Tuning a minibinder against a Bacillota glyoxylase

This site on a Bacillota glyoxylase of beta-lactamase superfamily II posed a problem of mixed chemistry. Built mostly from loops, it set hydrophobic side chains among charged groups and exposed backbone, so a binder had to cover greasy surface without stranding polar atoms.

The target sequence: MKILAMQLGPIETNCYIVYDEDTREAMVIDPAWDYERIDKALTDHDLTIKKIFLTHGHADHIGALQELRNHKNVPVYVSREDSGLIQNSKNNLSMFMGKKIECVSPEYMVSDGDTISVGSTVFTVYETPGHTPGGVCLYGGGVVFSGDTLFQYSIGRTDLYGGSYKQLIASIETKLMPLPDDTIVLPGHGPSTTIGNERQGNPYLEGRG

The starting design, a helical minibinder of 70 residues: MGLEQFSTEELKRALDFFFKFNPYVYNRYKYLSAMANSGSATPQDKKDFQDHLKEIARLVEKVKKYLRSQ

This is the structural model for those sequences.
Amino acid sequence: MKILAMQLGPIETNCYIVYDEDTREAMVIDPAWDYERIDKALTDHDLTIKKIFLTHGHADHIGALQELRNHKNVPVYVSREDSGLIQNSKNNLSMFMGKKIECVSPEYMVSDGDTISVGSTVFTVYETPGHTPGGVCLYGGGVVFSGDTLFQYSIGRTDLYGGSYKQLIASIETKLMPLPDDTIVLPGHGPSTTIGNERQGNPYLEGRG
Amino acid sequence: MGLEQFSTEELKRALDFFFKFNPYVYNRYKYLSAMANSGSATPQDKKDFQDHLKEIARLVEKVKKYLRSQ
Repeated sequence: MKILAMQLGPIETNCYIVYDEDTREAMVIDPAWDYERIDKALTDHDLTIKKIFLTHGHADHIGALQELRNHKNVPVYVSREDSGLIQNSKNNLSMFMGKKIECVSPEYMVSDGDTISVGSTVFTVYETPGHTPGGVCLYGGGVVFSGDTLFQYSIGRTDLYGGSYKQLIASIETKLMPLPDDTIVLPGHGPSTTIGNERQGNPYLEGRG
Repeated sequence: MGLEQFSTEELKRALDFFFKFNPYVYNRYKYLSAMANSGSATPQDKKDFQDHLKEIARLVEKVKKYLRSQ
């Protein structure tokens, strides 16, 4: 499996393209902005997109969602709790970004323990609410796509619509901290890290047990 | 486009926009500022904060460019 990372949009949201090297089948994770850049990355690497996966429904992670979906005609996967966010410009905060984003209903609503495949790589969905009500992480192939749940030395904000600090900490401690130390964390913003590094040194997690 | 092309209100709006929607930068700023200004701050703590401030300045320029295009 291979992963392409792009920082897209006015606040540099990480968009990931996960693909199988043999089949050239791909999944786009959080199509943040700029359909043309996403399409160019797919074309330049001879990739066939099969799926769009959303870690959560905030505006900066879905800015190119409707355009990518319209051009590629592939299914969108998001949690049930955040399926409403992609359809509501006030609750996804796009109304405040100067660009109303209201996408149509997703094809699939994912839950904790669901699996999604890209070629021979199988990913498991972990429910990690707290930044949004339906935040999820995607774990497989030695990586976790953490969205805005866990960052290098930081965590997601919990004071926006539907957020909860207590819930986010519980999500991280129960779902992410048990993962192997060498698991690579690919977050929604900022640089990559590892679960081991964050367990040892993340200031939001130390002293919490 | 430079800072002198924005009113004080436009600059505040750009900063509010950026910190509202990039939780990594927001939370890192709060933490690094606290470390760099503590009585036990190391030279590395101060360097990390200064490096983060440079990153914030670069990102604020991108938000200003976006807001002008709207």

None of these binders was made or assayed, and all structures and binding effects were computed.

1. The first mutation was tyrosine 66 to phenylalanine, in helix 3. The tyrosine lay against the target's Pro10, Trp33 and Met97 and hydrogen-bonded to the Met97 backbone. The change was predicted to be tolerated, and the starting design remained the running best. Phenylalanine kept only the Pro10 and Trp33 contacts, suggesting that the hydroxyl was dispensable.

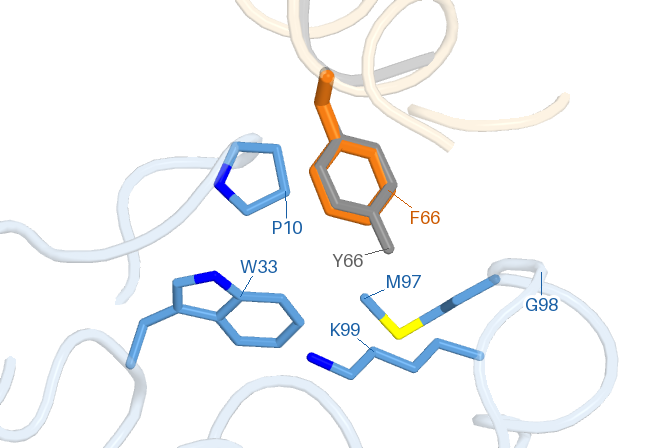
Tyrosine 66 (gray) to phenylalanine (orange), with target residues including Pro10, Trp33 and Met97 in blue. Dashes in these pictures mark polar contacts in a single prediction; the description keeps to bonds found in a majority of the models.

2. Lysine 20 to tryptophan replaced a helix 1 residue that only grazed the target's Arg157 and Leu160. Predicted binding hardly moved, so lysine stayed. The indole rested on Leu160, a gain perhaps offset by contacts lost elsewhere with target Tyr204 and Met97.

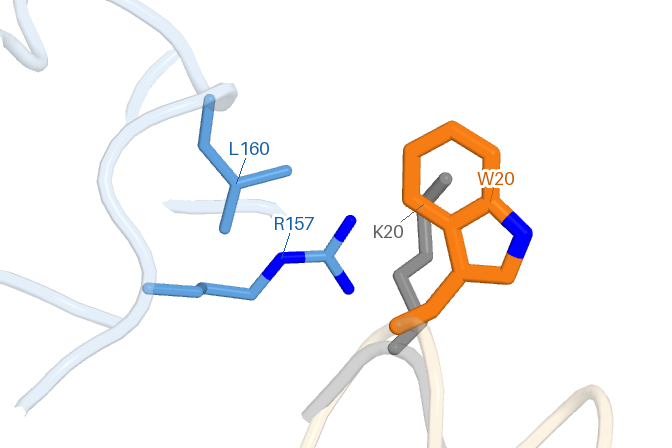
Lysine 20 to tryptophan, beside target Arg157 and Leu160.

3. Phenylalanine 21 to alanine removed a helix 1 ring nestled among the target's Ile11, Leu93, Phe96 and Met97. The calculation was indifferent, and the mutation was not kept. Alanine scarcely reached target Ile11 and Arg157. A new backbone hydrogen bond from binder Lys20 to Arg157 may have compensated.

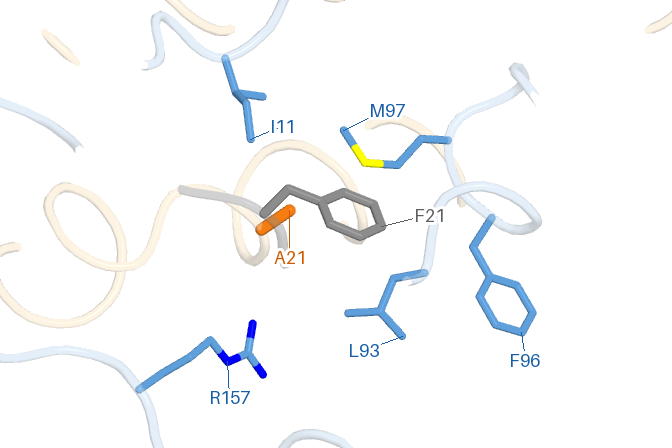
Phenylalanine 21 to alanine, with target Ile11, Leu93, Phe96 and Met97.

4. Proline 23 to serine altered the start of helix 2, where proline met the target's Asp148, Phe151, Gly156, Arg157 and His189. Predicted binding was stronger, and this mutant became the running best. Serine retained Phe151, Gly156 and Arg157 and hydrogen-bonded to the Arg157 backbone. The interface may also have settled more closely, since binder Lys20, Phe21 and Val63 gained contacts with target Leu93, Asp60 and Pro10, respectively.

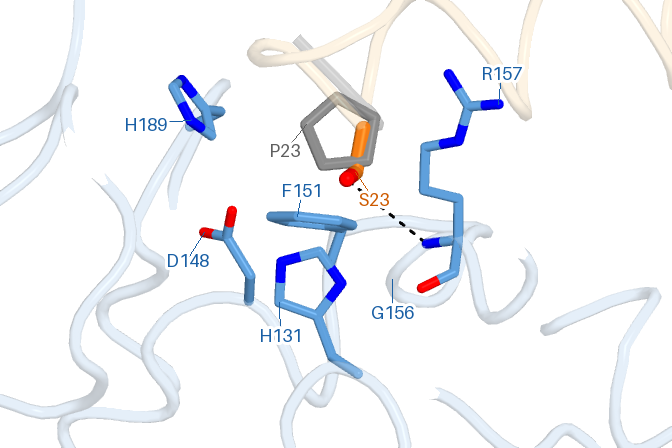
Proline 23 to serine, with target Asp148, Phe151, Gly156, Arg157 and His189.

5. Lysine 20 to leucine changed a side chain that now leaned on the target's Leu93 and Phe96. The mutation was predicted to improve binding and was carried forward. Leucine held both contacts and added target Leu160, while binder Arg28 gained a hydrogen bond to the target's Tyr153 backbone. Leucine probably suited this hydrophobic patch by spanning it, whereas tryptophan, tried before Ser23 was present, had engaged only Leu160.

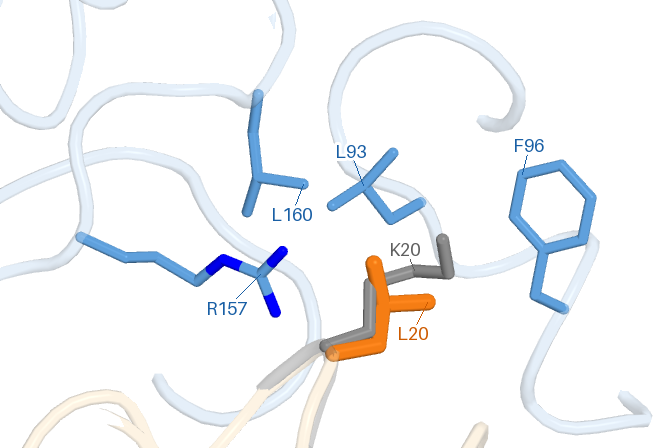
Lysine 20 to leucine, among target Leu93, Phe96, Arg157 and Leu160.

6. Phenylalanine 21 to glycine stripped the side chain from a residue now touching target Ile11, Asp60, Leu93 and Met97, with a backbone hydrogen bond to His189. The calculation disfavored it. Glycine made only glancing contacts, and binder Ser23 lost its bond to target Arg157. Given the earlier tolerance of alanine, the ring may have mattered more in this background, or glycine may have loosened the helix.

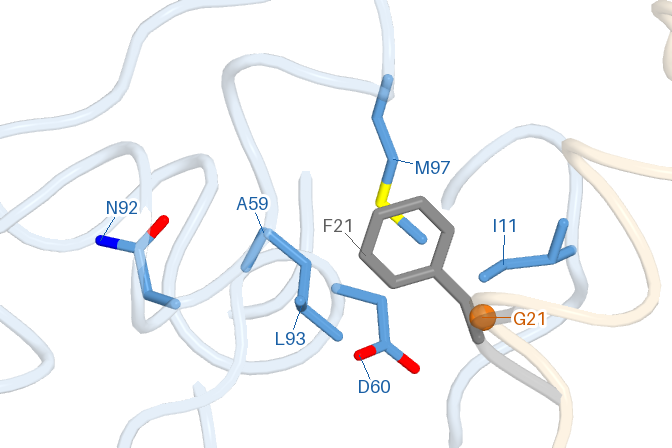
Phenylalanine 21 to glycine, with target Ile11, Asp60, Leu93 and Met97.

7. Arginine 28 to glutamine shortened a helix 2 residue that lay along target Tyr153 and Ser154 and bonded to the Tyr153 backbone. Predicted binding was weaker. Glutamine merely brushed that loop, probably lacking the reach of arginine.

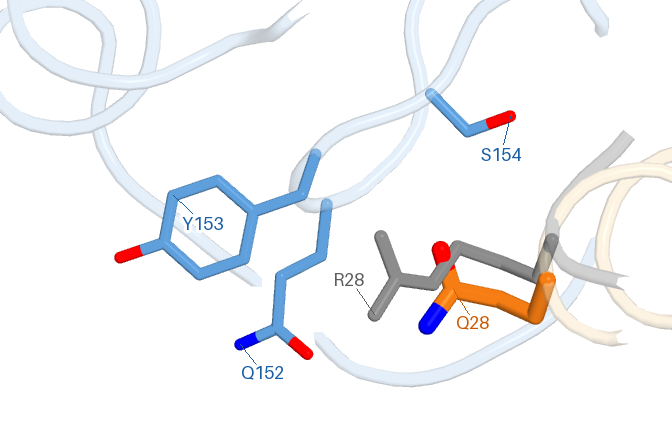
Arginine 28 to glutamine, near target Gln152, Tyr153 and Ser154.

8. In helix 3, lysine 62 to histidine replaced a salt-bridge partner of the target's Glu12. This was predicted to be damaging. Histidine touched target Pro10 instead and, being shorter and mostly neutral, presumably could not replace the charge pair.

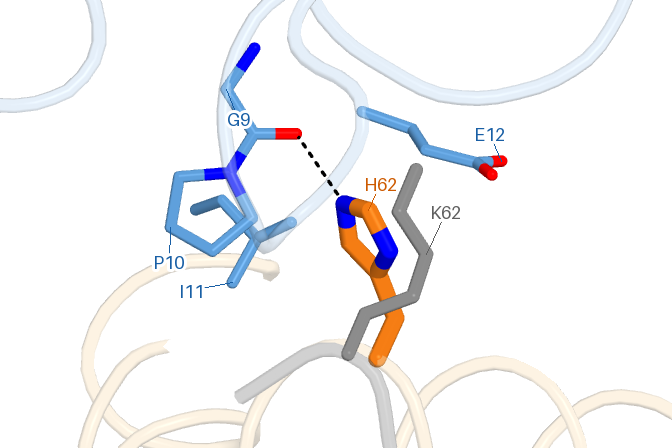
Lysine 62 to histidine, with target Pro10, Ile11 and Glu12.

9. Phenylalanine 21 to threonine put a small, branched residue where the ring met target Ile11, Asp60, Leu93 and Met97. The mutation was predicted to impair binding. Threonine lost Leu93 and the backbone bond to target His189, and binder Leu20 and Ser23 also shed contacts. Those two neighbors, absent when alanine was tried, may have relied on the ring for positioning.

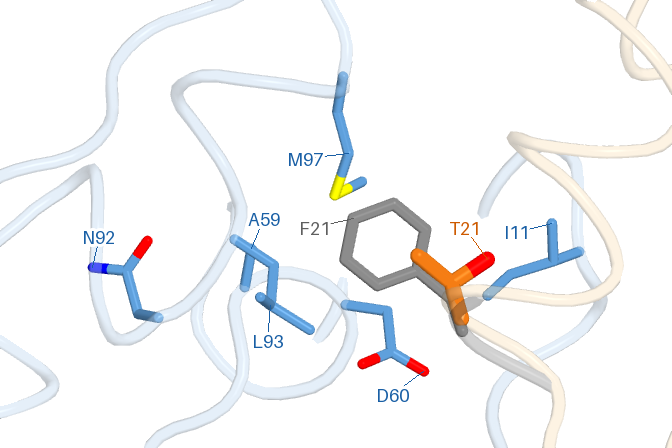
Phenylalanine 21 to threonine, with target Ile11, Asp60, Leu93 and Met97.

10. Threonine 8 to aspartate added a charge in a binder loop that made no lasting contact with the target. Predicted binding was essentially unchanged, and threonine stayed. Aspartate likewise found no partner, which probably explained the indifference.

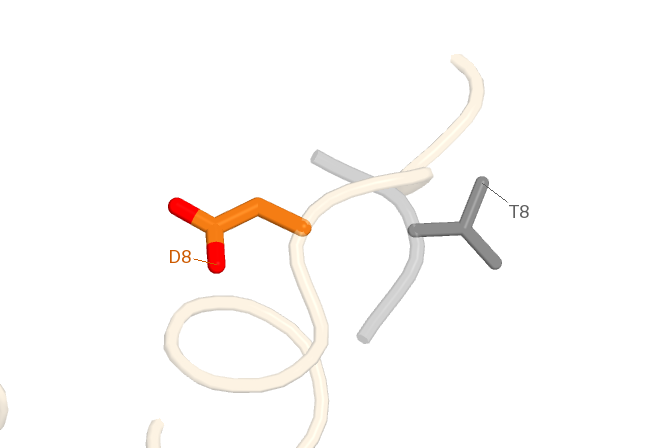
Threonine 8 to aspartate, with no target residue near enough to draw.

11. Phenylalanine 19 to aspartate changed a helix 1 residue whose backbone hydrogen-bonded to the target's Arg157. The mutant was disfavored by the calculation. Aspartate kept that bond and added a salt bridge to Arg157, but binder Tyr26 lost contact with that arginine, and binder Ser23 slipped off target Phe151 and Gly156. The new charge pair apparently did not repay the disturbed packing.

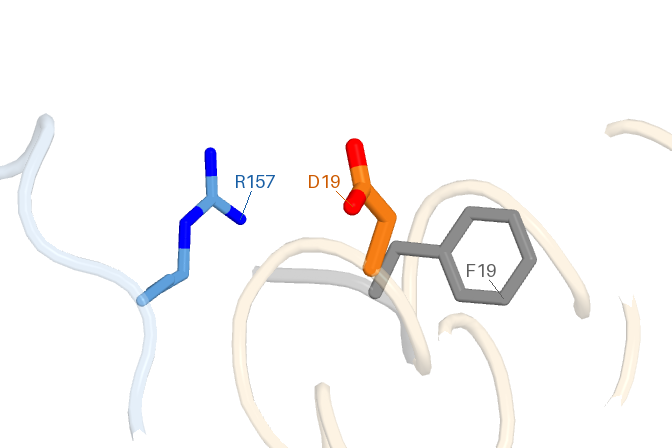
Phenylalanine 19 to aspartate, beside target Arg157.

12. Tyrosine 31 to phenylalanine took the hydroxyl off a helix 2 ring resting on the target's Pro203. It was predicted to be tolerated, leaving the running best unchanged. Phenylalanine made the same contact, so the ring alone seemed sufficient.

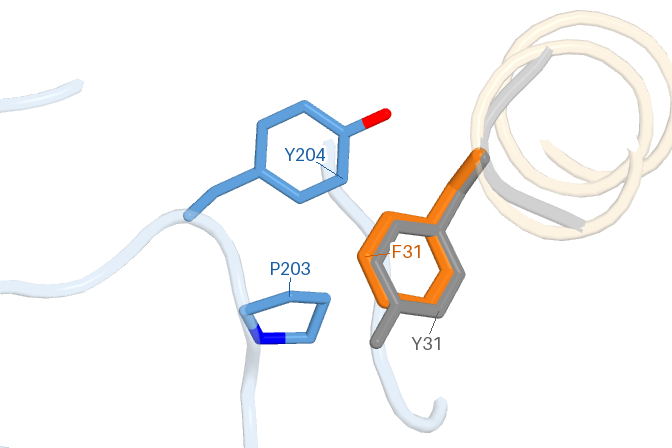
Tyrosine 31 to phenylalanine, near target Pro203 and Tyr204.

13. Leucine 59 to histidine introduced a polar ring where helix 3 pressed against the target's Glu12. The calculation showed no real preference, and leucine was retained. Histidine also touched Glu12, hinting that this contact did not demand a hydrophobic residue.

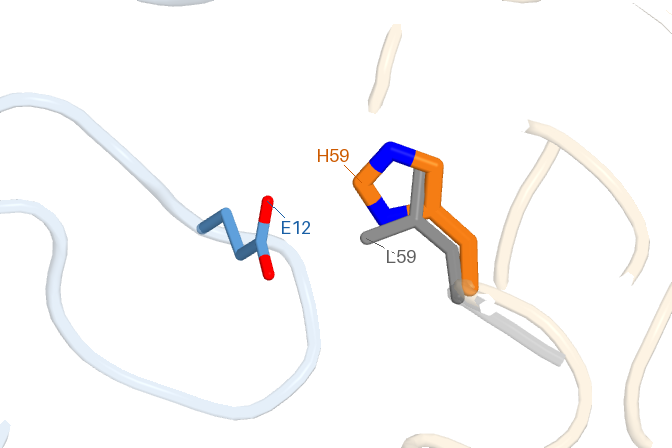
Leucine 59 to histidine, beside target Glu12.

14. Tyrosine 66 to isoleucine exchanged the ring that covered target Pro10 and Trp33 and bonded to the Met97 backbone. Predicted binding weakened. Isoleucine reached only Pro10. Because phenylalanine had given up the hydrogen bond without penalty, the lost aromatic contact with Trp33 was the likelier cause.

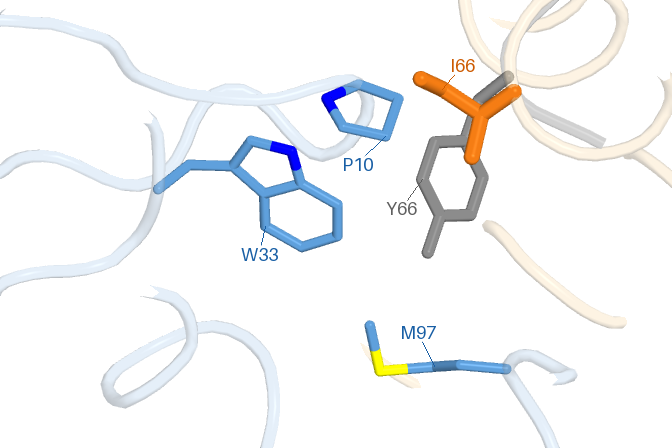
Tyrosine 66 to isoleucine, with target Pro10, Trp33 and Met97.

15. Leucine 11 to aspartate placed an acid at a helix 1 position with no persistent target contact. Predicted binding was much stronger, making this the running best. Aspartate did not engage the target either. Binder Lys62 gained a contact with target Pro10, and binder Tyr66 lost its bond to target Met97, but these shifts did not explain so large an effect.

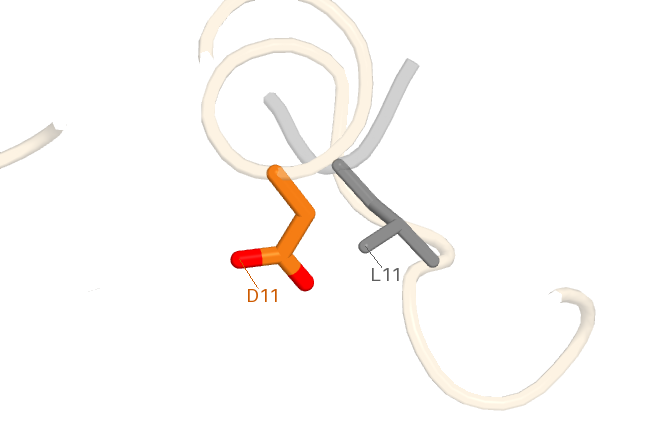
Leucine 11 to aspartate, with no target residue close enough to show.

16. Phenylalanine 18 to leucine trimmed a helix 1 side chain that sat on the target's Ile11. The mutation was predicted to be advantageous and was kept. Leucine still met Ile11, while binder Asn22 lost a hydrogen bond to target His189 and binder Lys62 left target Pro10. The smaller residue may have fitted more comfortably, though the contacts offered no clear reason.

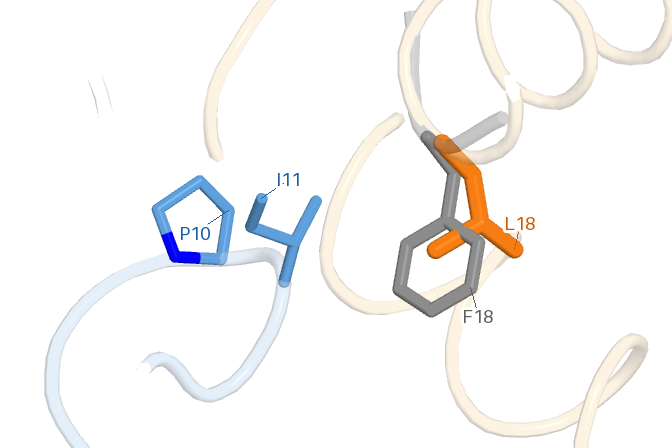
Phenylalanine 18 to leucine, near target Pro10 and Ile11.

That last mutant was the best overall, combining Asp11, Leu18, Leu20 and Ser23. Its interface was modelled with confidence, and its predicted binding was far stronger than that of the starting design.

The final sequence: MGLEQFSTEEDKRALDFLFLFNSYVYNRYKYLSAMANSGSATPQDKKDFQDHLKEIARLVEKVKKYLRSQ

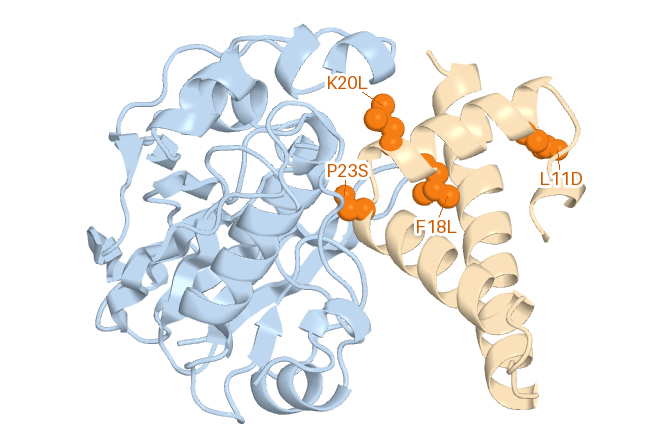
The final complex, with the target pale blue, the binder pale orange and the side chains that differ from the start as orange spheres.

For this target, the predictions favored a hydrophobic face on binder helix 1: leucine at 18 against target Ile11, leucine at 20 across target Leu93, Phe96 and Leu160, and phenylalanine at 21 between target Ile11, Leu93 and Met97. They preferred serine to proline at binder position 23, although its hydrogen bond did not persist in the final model. Away from the interface, they strongly preferred aspartate to leucine at 11, for reasons that remained unclear.

Around that center, the calculation favored long, basic binder residues, Arg28 for the target's Tyr153 backbone and Lys62 for its Glu12, along with an aromatic ring at 66 for its Trp33. Binder positions 8, 31 and 59 each accepted the one alternative tried. The predictions argued against shortening the basic residues at 28 and 62, giving up the ring at 66, putting glycine or threonine at 21, and placing aspartate at 19, where a salt bridge came with a loss of neighboring packing.